# Designing a minibinder against an Agrobacterium TetR/AcrR regulator

A tryptophan, with its broad double ring, is the most distinctive residue of this site on a TetR/AcrR family transcriptional regulator from Agrobacterium. It belongs to a mostly helical surface that mixes nonpolar side chains with serines, threonines and glutamates. The binder is an 82-residue miniprotein.

Target sequence: MVRRKRGDKSTLEGELYETILMKSSYGFGLHGFDGTTMSKLSCEAGVSKGSLYNLFQNKRTLFHQCFLYRIKIENDEIFSASKSTSAPWSLETCLRLHLRLFSEKGSSFDLLQVSGSLPACAFEQTFYEDRLLPAVEHCRSLLDSFDGAADSIKSTEAVSTTLILSTLGLCLWSKVTGSGQFVDFPNSVLSATGCGSN

Starting binder: GRRKRKIIKEFKKEERKLMKEIEKVAKKLGLDVGAFYFFFKFFLSAIESKDDDDLDEIELIVKEPLEIAKEFIKKLKEELKK

The predicted pose of the binder on its target:
Amino acid sequence: MVRRKRGDKSTLEGELYETILMKSSYGFGLHGFDGTTMSKLSCEAGVSKGSLYNLFQNKRTLFHQCFLYRIKIENDEIFSASKSTSAPWSLETCLRLHLRLFSEKGSSFDLLQVSGSLPACAFEQTFYEDRLLPAVEHCRSLLDSFDGAADSIKSTEAVSTTLILSTLGLCLWSKVTGSGQFVDFPNSVLSATGCGSN
Amino acid sequence: GRRKRKIIKEFKKEERKLMKEIEKVAKKLGLDVGAFYFFFKFFLSAIESKDDDDLDEIELIVKEPLEIAKEFIKKLKEELKK
Repeated sequence: MVRRKRGDKSTLEGELYETILMKSSYGFGLHGFDGTTMSKLSCEAGVSKGSLYNLFQNKRTLFHQCFLYRIKIENDEIFSASKSTSAPWSLETCLRLHLRLFSEKGSSFDLLQVSGSLPACAFEQTFYEDRLLPAVEHCRSLLDSFDGAADSIKSTEAVSTTLILSTLGLCLWSKVTGSGQFVDFPNSVLSATGCGSN
Repeated sequence: GRRKRKIIKEFKKEERKLMKEIEKVAKKLGLDVGAFYFFFKFFLSAIESKDDDDLDEIELIVKEPLEIAKEFIKKLKEELKK
């Protein structure tokens, strides 16, 4: 029984909303903003075009909500990973998590790159502030936990910034070349990943 | 500060030079590298967010993207030779 009436906020309606955002994010990631239509998205999400327009009004609003949704779930995954593990995180495991989250089709970074004719500056600032800075904080918190680096909080922030942004660089390398095997992490990034080492 | 502004100015100059070379070599390989703009943009954003007094941190952040870009150019040129 379908009970998807307008104005009725139920658990089922919330699940449908998120399903639409997840499937639309993937579609936008695959075809770009300009290459995606509301008709295609409604079909892929399994909803009528009328329902899709009623929820989001237009493609631009849907894309923006997809972008914000992806930022949220990616940050939630970072947060959950930070809380749930009792085993020590290696810096490599941390950076590979961020690489995976940046690289997923329909990820927030993927959506940023495929925004097409939309004004990029608003998405850039939101991505930096709401997606990158939390990733930097996750990395910084891990670095602070390894050793007596507490006296160098600004140093661990700069190192963490460099590591996370270099991971974005690796994501772009992989995308351009079609394989991470084409490009290794630069020596400077690898040296920083071993900063508490020998 | 005056020193931070100088560092940013030099970063932007070097970024333009390296991005031009990346685009030139990538075009010969049929590769779209336009998204590399975001790589430099976010490093610049990080540099700009630092206090003027944090010159050692600024220099650390500035150096990394330029070295990465030079390595990318090197790998692209090696691919062209195949």

Nothing here was measured: every structure and outcome comes from a computational model. Each mutant is compared with its parent, the best design up to that point. Residues numbered below 100 belong to the binder, and those above 100 to the target.

## The binder's third helix

What does p.Ile61Val do? Ile61 rests against the target's Ala158.

Prediction: The mutant binds more weakly in the model and is set aside. Valine still reaches Ala158, and Glu64 gains contact with Val189. Being one carbon shorter, valine may fill the space beside the small alanine less well.

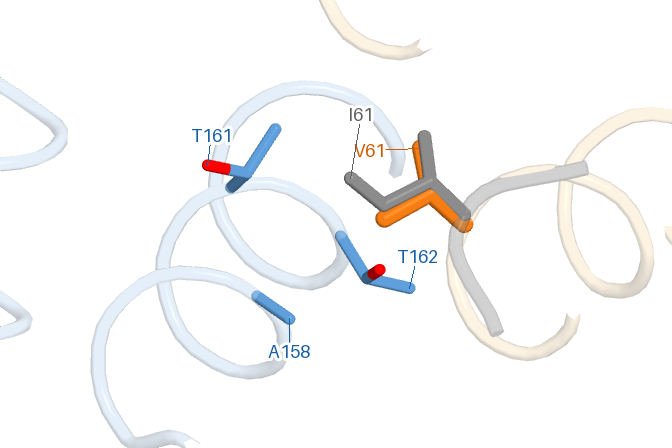
The p.Ile61Val substitution near Ala158, Thr161 and Thr162, with the old side chain gray, the new one orange and target residues blue. Throughout, dashed lines are the polar contacts of just the one model drawn; the discussion ignores those that don't recur across predictions.

What happens with p.Ile68Ala, where the isoleucine lies against the target's Ser166?

Prediction: This mutant is expected to bind more tightly and becomes the parent. Alanine makes no lasting contact with the target, while Glu64 picks up Val189. A branched, nonpolar side chain may have been an awkward neighbor for the serine's hydroxyl.

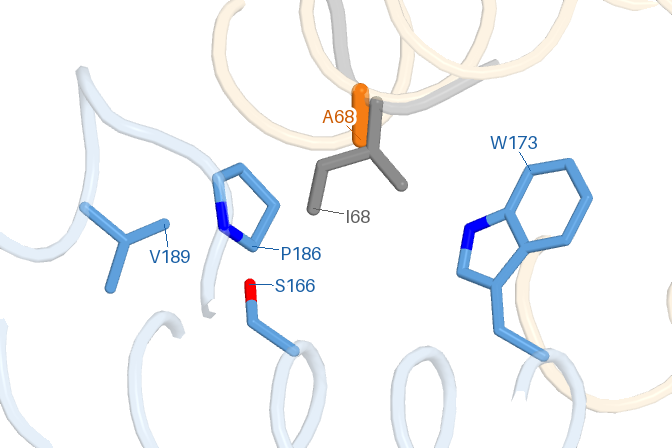
The p.Ile68Ala substitution with target Ser166, Trp173, Pro186 and Val189.

## The binder's second helix

How does p.Phe38Thr fare? The ring of Phe38 contacts the target's Phe109, Leu112, Gln113 and Glu124.

Prediction: Modelled binding is much weaker, so Phe38 stays. Threonine touches only Glu124, forming a hydrogen bond with it. Tyr37 loses that glutamate, Lys41 forms a salt bridge to it, and other contacts shift. The new polar links apparently cannot repay the loss of the ring's packing.

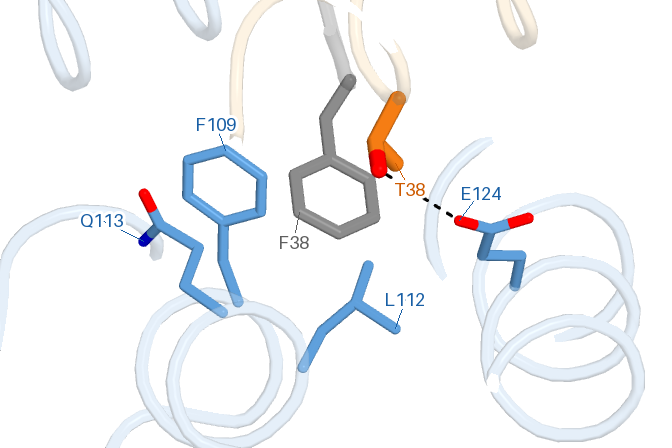
The p.Phe38Thr substitution with target Phe109, Leu112, Gln113 and Glu124.

And p.Phe38Met, which offers those same target residues a flexible, nonpolar chain?

Prediction: The mutant is far inferior by the score and is dropped. Methionine keeps Leu112 and Glu124 but misses Phe109 and Gln113, and Tyr37 again lets go of Glu124. Together, the two mutants suggest that this spot needs a broad, flat ring as well as nonpolar character.

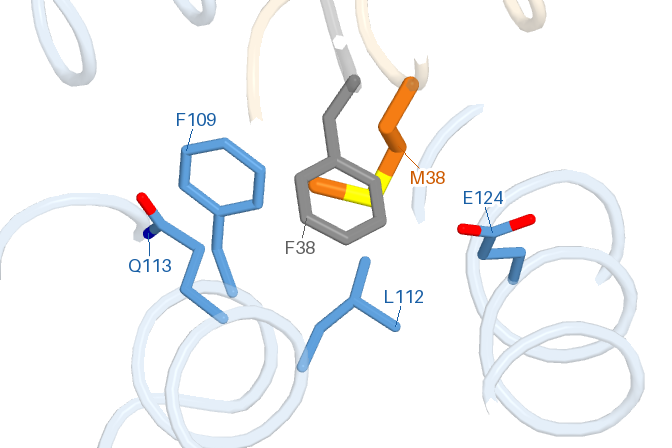
The p.Phe38Met substitution with target Phe109, Leu112, Gln113 and Glu124.

What follows from p.Ala35Gly/p.Tyr37Leu? Ala35 touches the target's Gln113, and Tyr37 lies against Glu124 and hydrogen-bonds to it.

Prediction: The pair is predicted to bind more weakly, leaving the parent unchanged. Glycine only grazes Gln113 and Leu172, leucine has no persistent partner, and Phe38 loses Phe109, though Lys41 bridges to Glu124. Either the missing hydrogen bond or glycine's tendency to loosen a helix could be responsible.

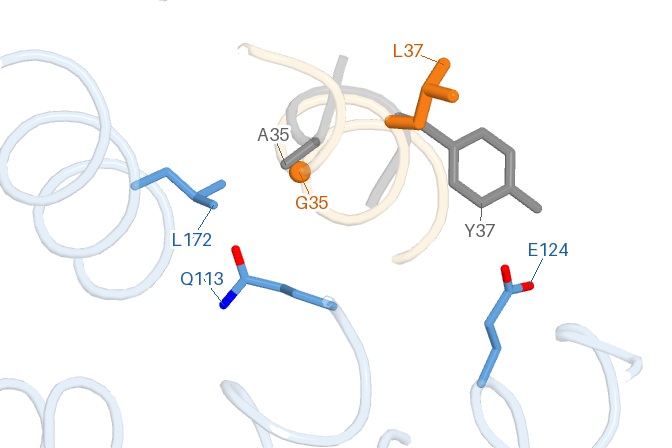
The p.Ala35Gly/p.Tyr37Leu substitutions with target Gln113, Glu124 and Leu172.

What is the effect of p.Phe43Glu, at a ring that sits against the target's Thr162 and Leu165?

Prediction: Far weaker binding is predicted, and the mutant is discarded. The model cannot place this binder reliably, so its contacts are unknown. Burying a negative charge beside a leucine is a plausible cause.

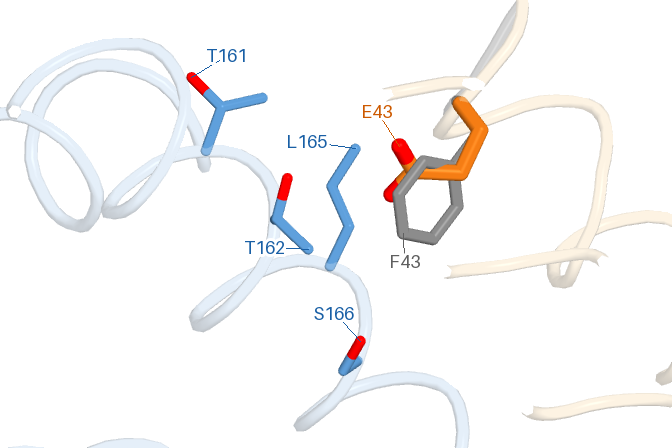
The p.Phe43Glu substitution, overlaid on the parent's pose, with target Thr161, Thr162, Leu165 and Ser166.

## Along the third helix, from Ala158 to Trp173

How does p.Ile61Val behave now that the parent carries Ala68? Ile61 still meets the target's Ala158.

Prediction: This time the mutant is far inferior by the score, and Ile61 is retained. No dependable binding arrangement emerges. Shortening both isoleucines may leave the helix too little support, a reminder that the cost of a substitution can depend on its background.

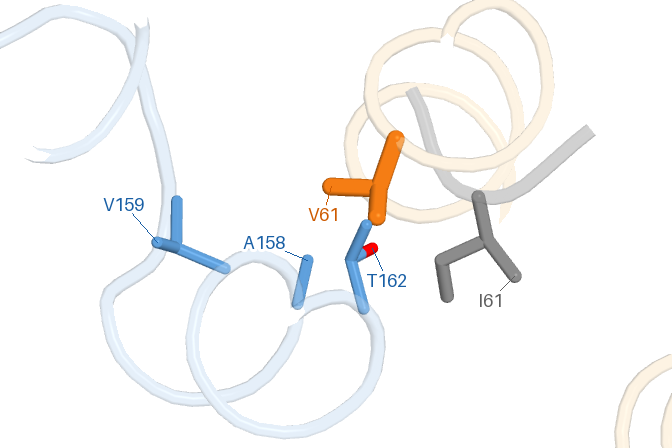
The p.Ile61Val substitution, overlaid on the parent's pose, with target Ala158, Val159 and Thr162.

What about p.Ile61Met/p.Glu67Asp? Ile61 contacts the target's Ala158, while Glu67 only brushes Ser188.

Prediction: Computed binding is essentially unchanged, and the parent stands. Methionine reaches both Ala158 and Thr161, aspartate makes no regular contact, and Glu64 loses a hydrogen bond to Ser188. Position 61 seems to accept a longer nonpolar chain more readily than a shorter one, although the two substitutions could offset each other.

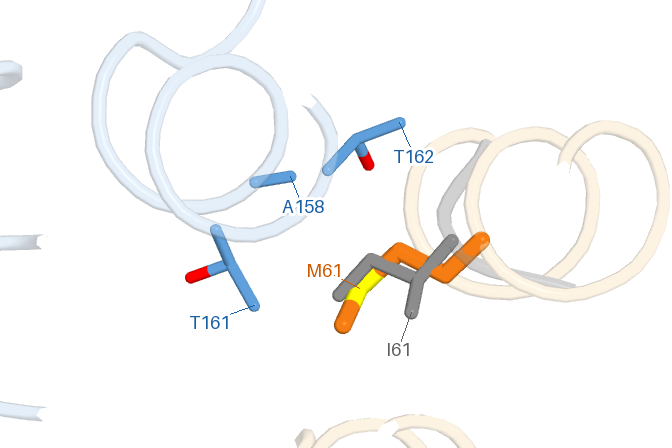
The p.Ile61Met substitution with target Ala158, Thr161 and Thr162.

What does p.Phe72Tyr do by adding a hydroxyl to the ring that lies against the target's Trp173?

Prediction: The mutant is expected to bind much more weakly and is not kept. Its position on the target is too uncertain to yield contacts. Perhaps the hydroxyl would be buried without a hydrogen-bonding partner.

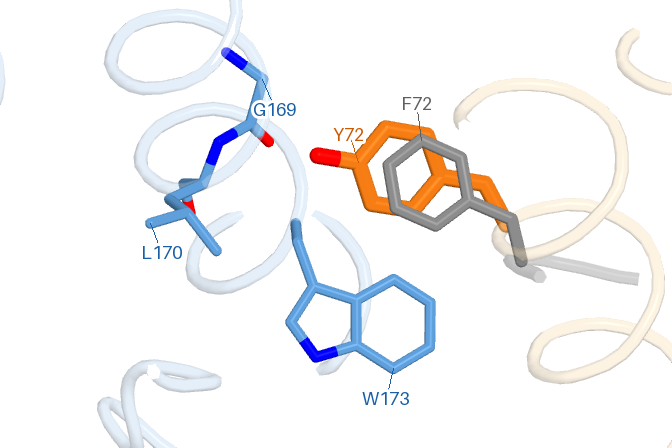
The p.Phe72Tyr substitution with target Gly169, Leu170 and Trp173.

## Across both contact helices

How does p.Ser45Met/p.Ala68Gln compare? Ser45 touches the target's Tyr128, whereas Ala68 has no regular partner.

Prediction: Superior by the score, this mutant is the new parent. Methionine lies against Gln125 as well as Tyr128, and glutamine meets Ser166 with a hydrogen bond. Lys41 gains Glu124, while Phe38 loses Phe109 and Phe43 loses Thr162. Wider coverage at 45 or a polar partner for the serine could explain the gain; neither was tested alone.

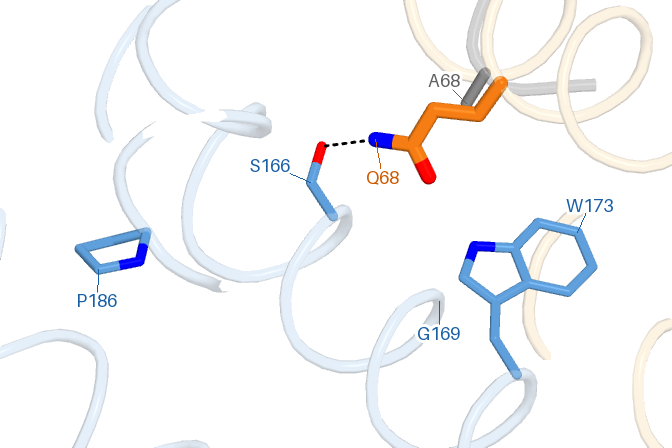
The p.Ala68Gln substitution with target Ser166, Gly169, Trp173 and Pro186.

What comes of p.Phe39Thr, where the binder's ring covers the target's Gly169?

Prediction: Binding is much weaker in the model, and Phe39 remains. Threonine hydrogen-bonds to the backbone of Gly169, but Val33 loses Val176, Ala35 loses Gln113, and Tyr37 no longer lies against Glu124. Glycine leaves a hollow on a helix surface, which a large ring probably fills better than a short, polar side chain.

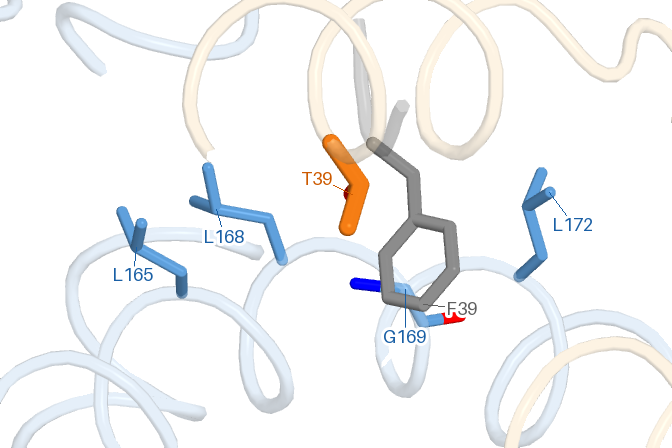
The p.Phe39Thr substitution with target Leu165, Leu168, Gly169 and Leu172.

What happens with p.Ala35Thr/p.Phe36Val? Ala35 meets the target's Gln113, and Phe36 spans Leu172, Trp173 and Val176.

Prediction: The score hardly moves, so the parent is kept. Threonine maintains the Gln113 contact, valine holds only Trp173, and Phe72 gains Thr177. The ring at 36 appears less essential than those at 38 and 39, unless the threonine is compensating.

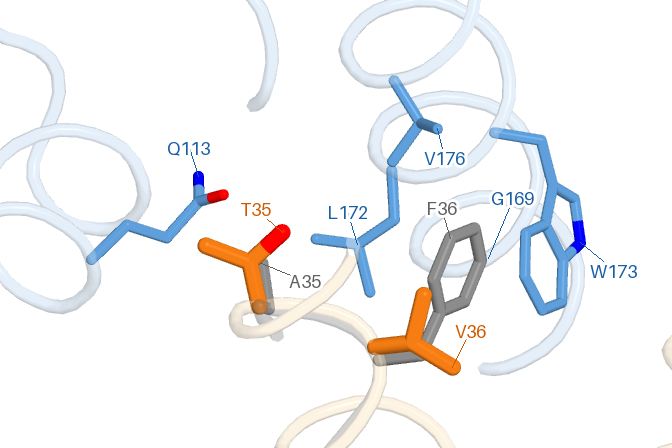
The p.Ala35Thr/p.Phe36Val substitutions with target Gln113, Gly169, Leu172, Trp173 and Val176.

What does p.Leu60Arg change by putting a charged residue where leucine contacts the target's Ala158 and Val159?

Prediction: The mutant is predicted to bind about as tightly as its parent and does not replace it. Arginine merely skims Ser155, Ala158, Val159, Thr162 and Thr193. This position probably lies at the rim, where a long side chain can keep its charge in water.

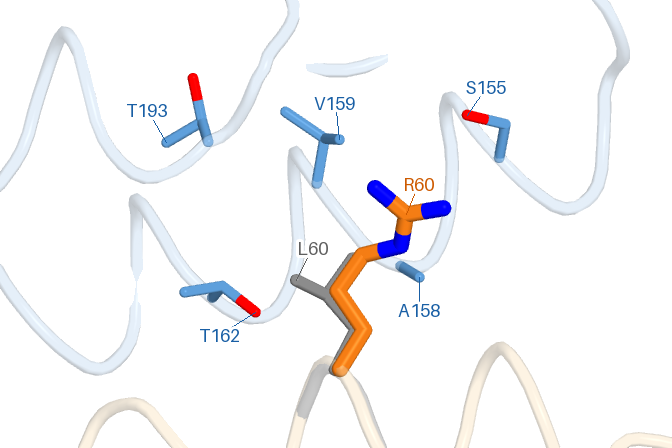
The p.Leu60Arg substitution with target Ser155, Ala158, Val159, Thr162 and Thr193.

How does p.Phe42Leu fare? Phe42 nestles among the target's Leu112, Glu124, Phe127, Tyr128, Leu132 and Leu168.

Prediction: Modelled binding is far weaker, and the phenylalanine stays. Leucine reaches only Phe127 and Leu165, and Tyr37 loses its hold on Glu124, though Glu64 and Gln68 make new contacts at Ser166. Leucine is nonpolar too, but seems too small for this partly aromatic pocket.

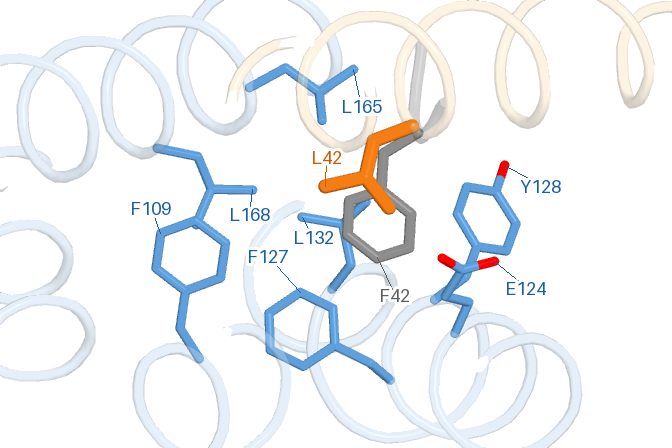
The p.Phe42Leu substitution with target Phe109, Glu124, Phe127, Tyr128, Leu132, Leu165 and Leu168.

## Around the target's Trp173 and Val176

What is the effect of p.Phe72Trp? In this parent, Phe72 contacts the target's Trp173, Val176 and Phe182.

Prediction: The mutant is predicted to bind more tightly and takes over as parent. Tryptophan lies against Gly169 and Trp173, giving up Val176 and Phe182. Lys75 meets Trp173, Phe38 regains Phe109 and Phe43 regains Thr162, while Gln68 parts from Ser166. The wider ring may cover the glycine hollow without introducing a projecting hydroxyl like tyrosine's.

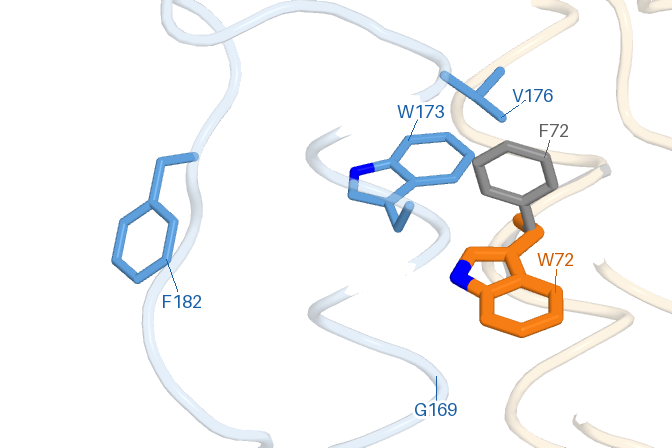
The p.Phe72Trp substitution with target Gly169, Trp173, Val176 and Phe182.

What does p.Asp32Val do in the loop before the binder's second helix, where aspartate only grazes the target's Val176?

Prediction: By the score it is neither superior nor inferior, and Asp32 is retained. Valine is just as marginal a neighbor for Val176, and Phe42 loses Leu168. A nonpolar side chain presumably offers little when it has almost nothing to cover.

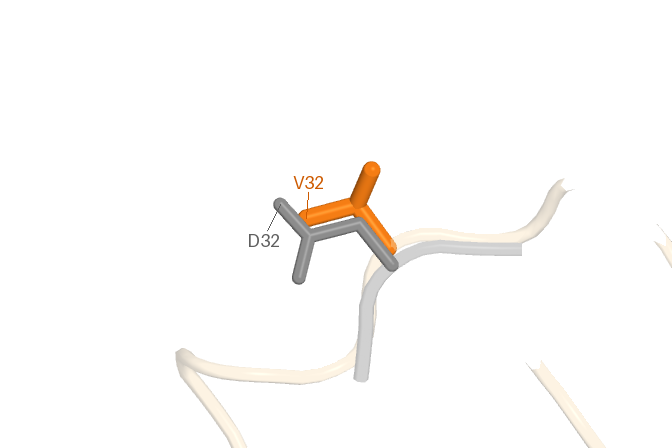
The p.Asp32Val substitution, with no target residue near enough to be drawn.

## The whole interface

The best design overall carries p.Ser45Met/p.Ala68Gln/p.Phe72Trp, with position 68 having passed from isoleucine through alanine to glutamine. It is predicted to bind far more tightly than the starting design, and the model is confident of its interface.

Final binder: GRRKRKIIKEFKKEERKLMKEIEKVAKKLGLDVGAFYFFFKFFLMAIESKDDDDLDEIELIVKEPLEQAKEWIKKLKEELKK

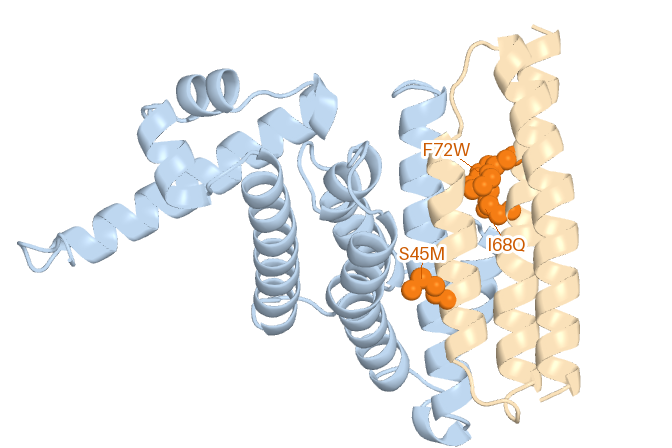
The final complex, with the target pale blue, the binder pale orange and side chains that differ from the start as orange spheres.

The predictions favor an aromatic core on the binder's second helix: Phe38 against the target's Phe109 and Leu112, Phe39 over Gly169, Phe42 among Phe127, Tyr128 and the nearby leucines, and Phe43 against Thr162 and Leu165. On the third helix, they favor tryptophan at 72 beside Trp173 and a nonpolar side chain at least as large as isoleucine at 61.

Around that core, they favor alanine or glutamine over isoleucine at 68. Met45 beside Tyr128 and Tyr37 bonded to Glu124 look worth keeping, though each was changed only as part of a pair. Positions 32 and 60 appear tolerant, as do 35 and 36 when changed together to threonine and valine.

The predictions argue against replacing the rings at 38, 39, 42 and 43 with smaller or polar side chains, even when a hydrogen bond is gained, and against valine at 61 or tyrosine at 72.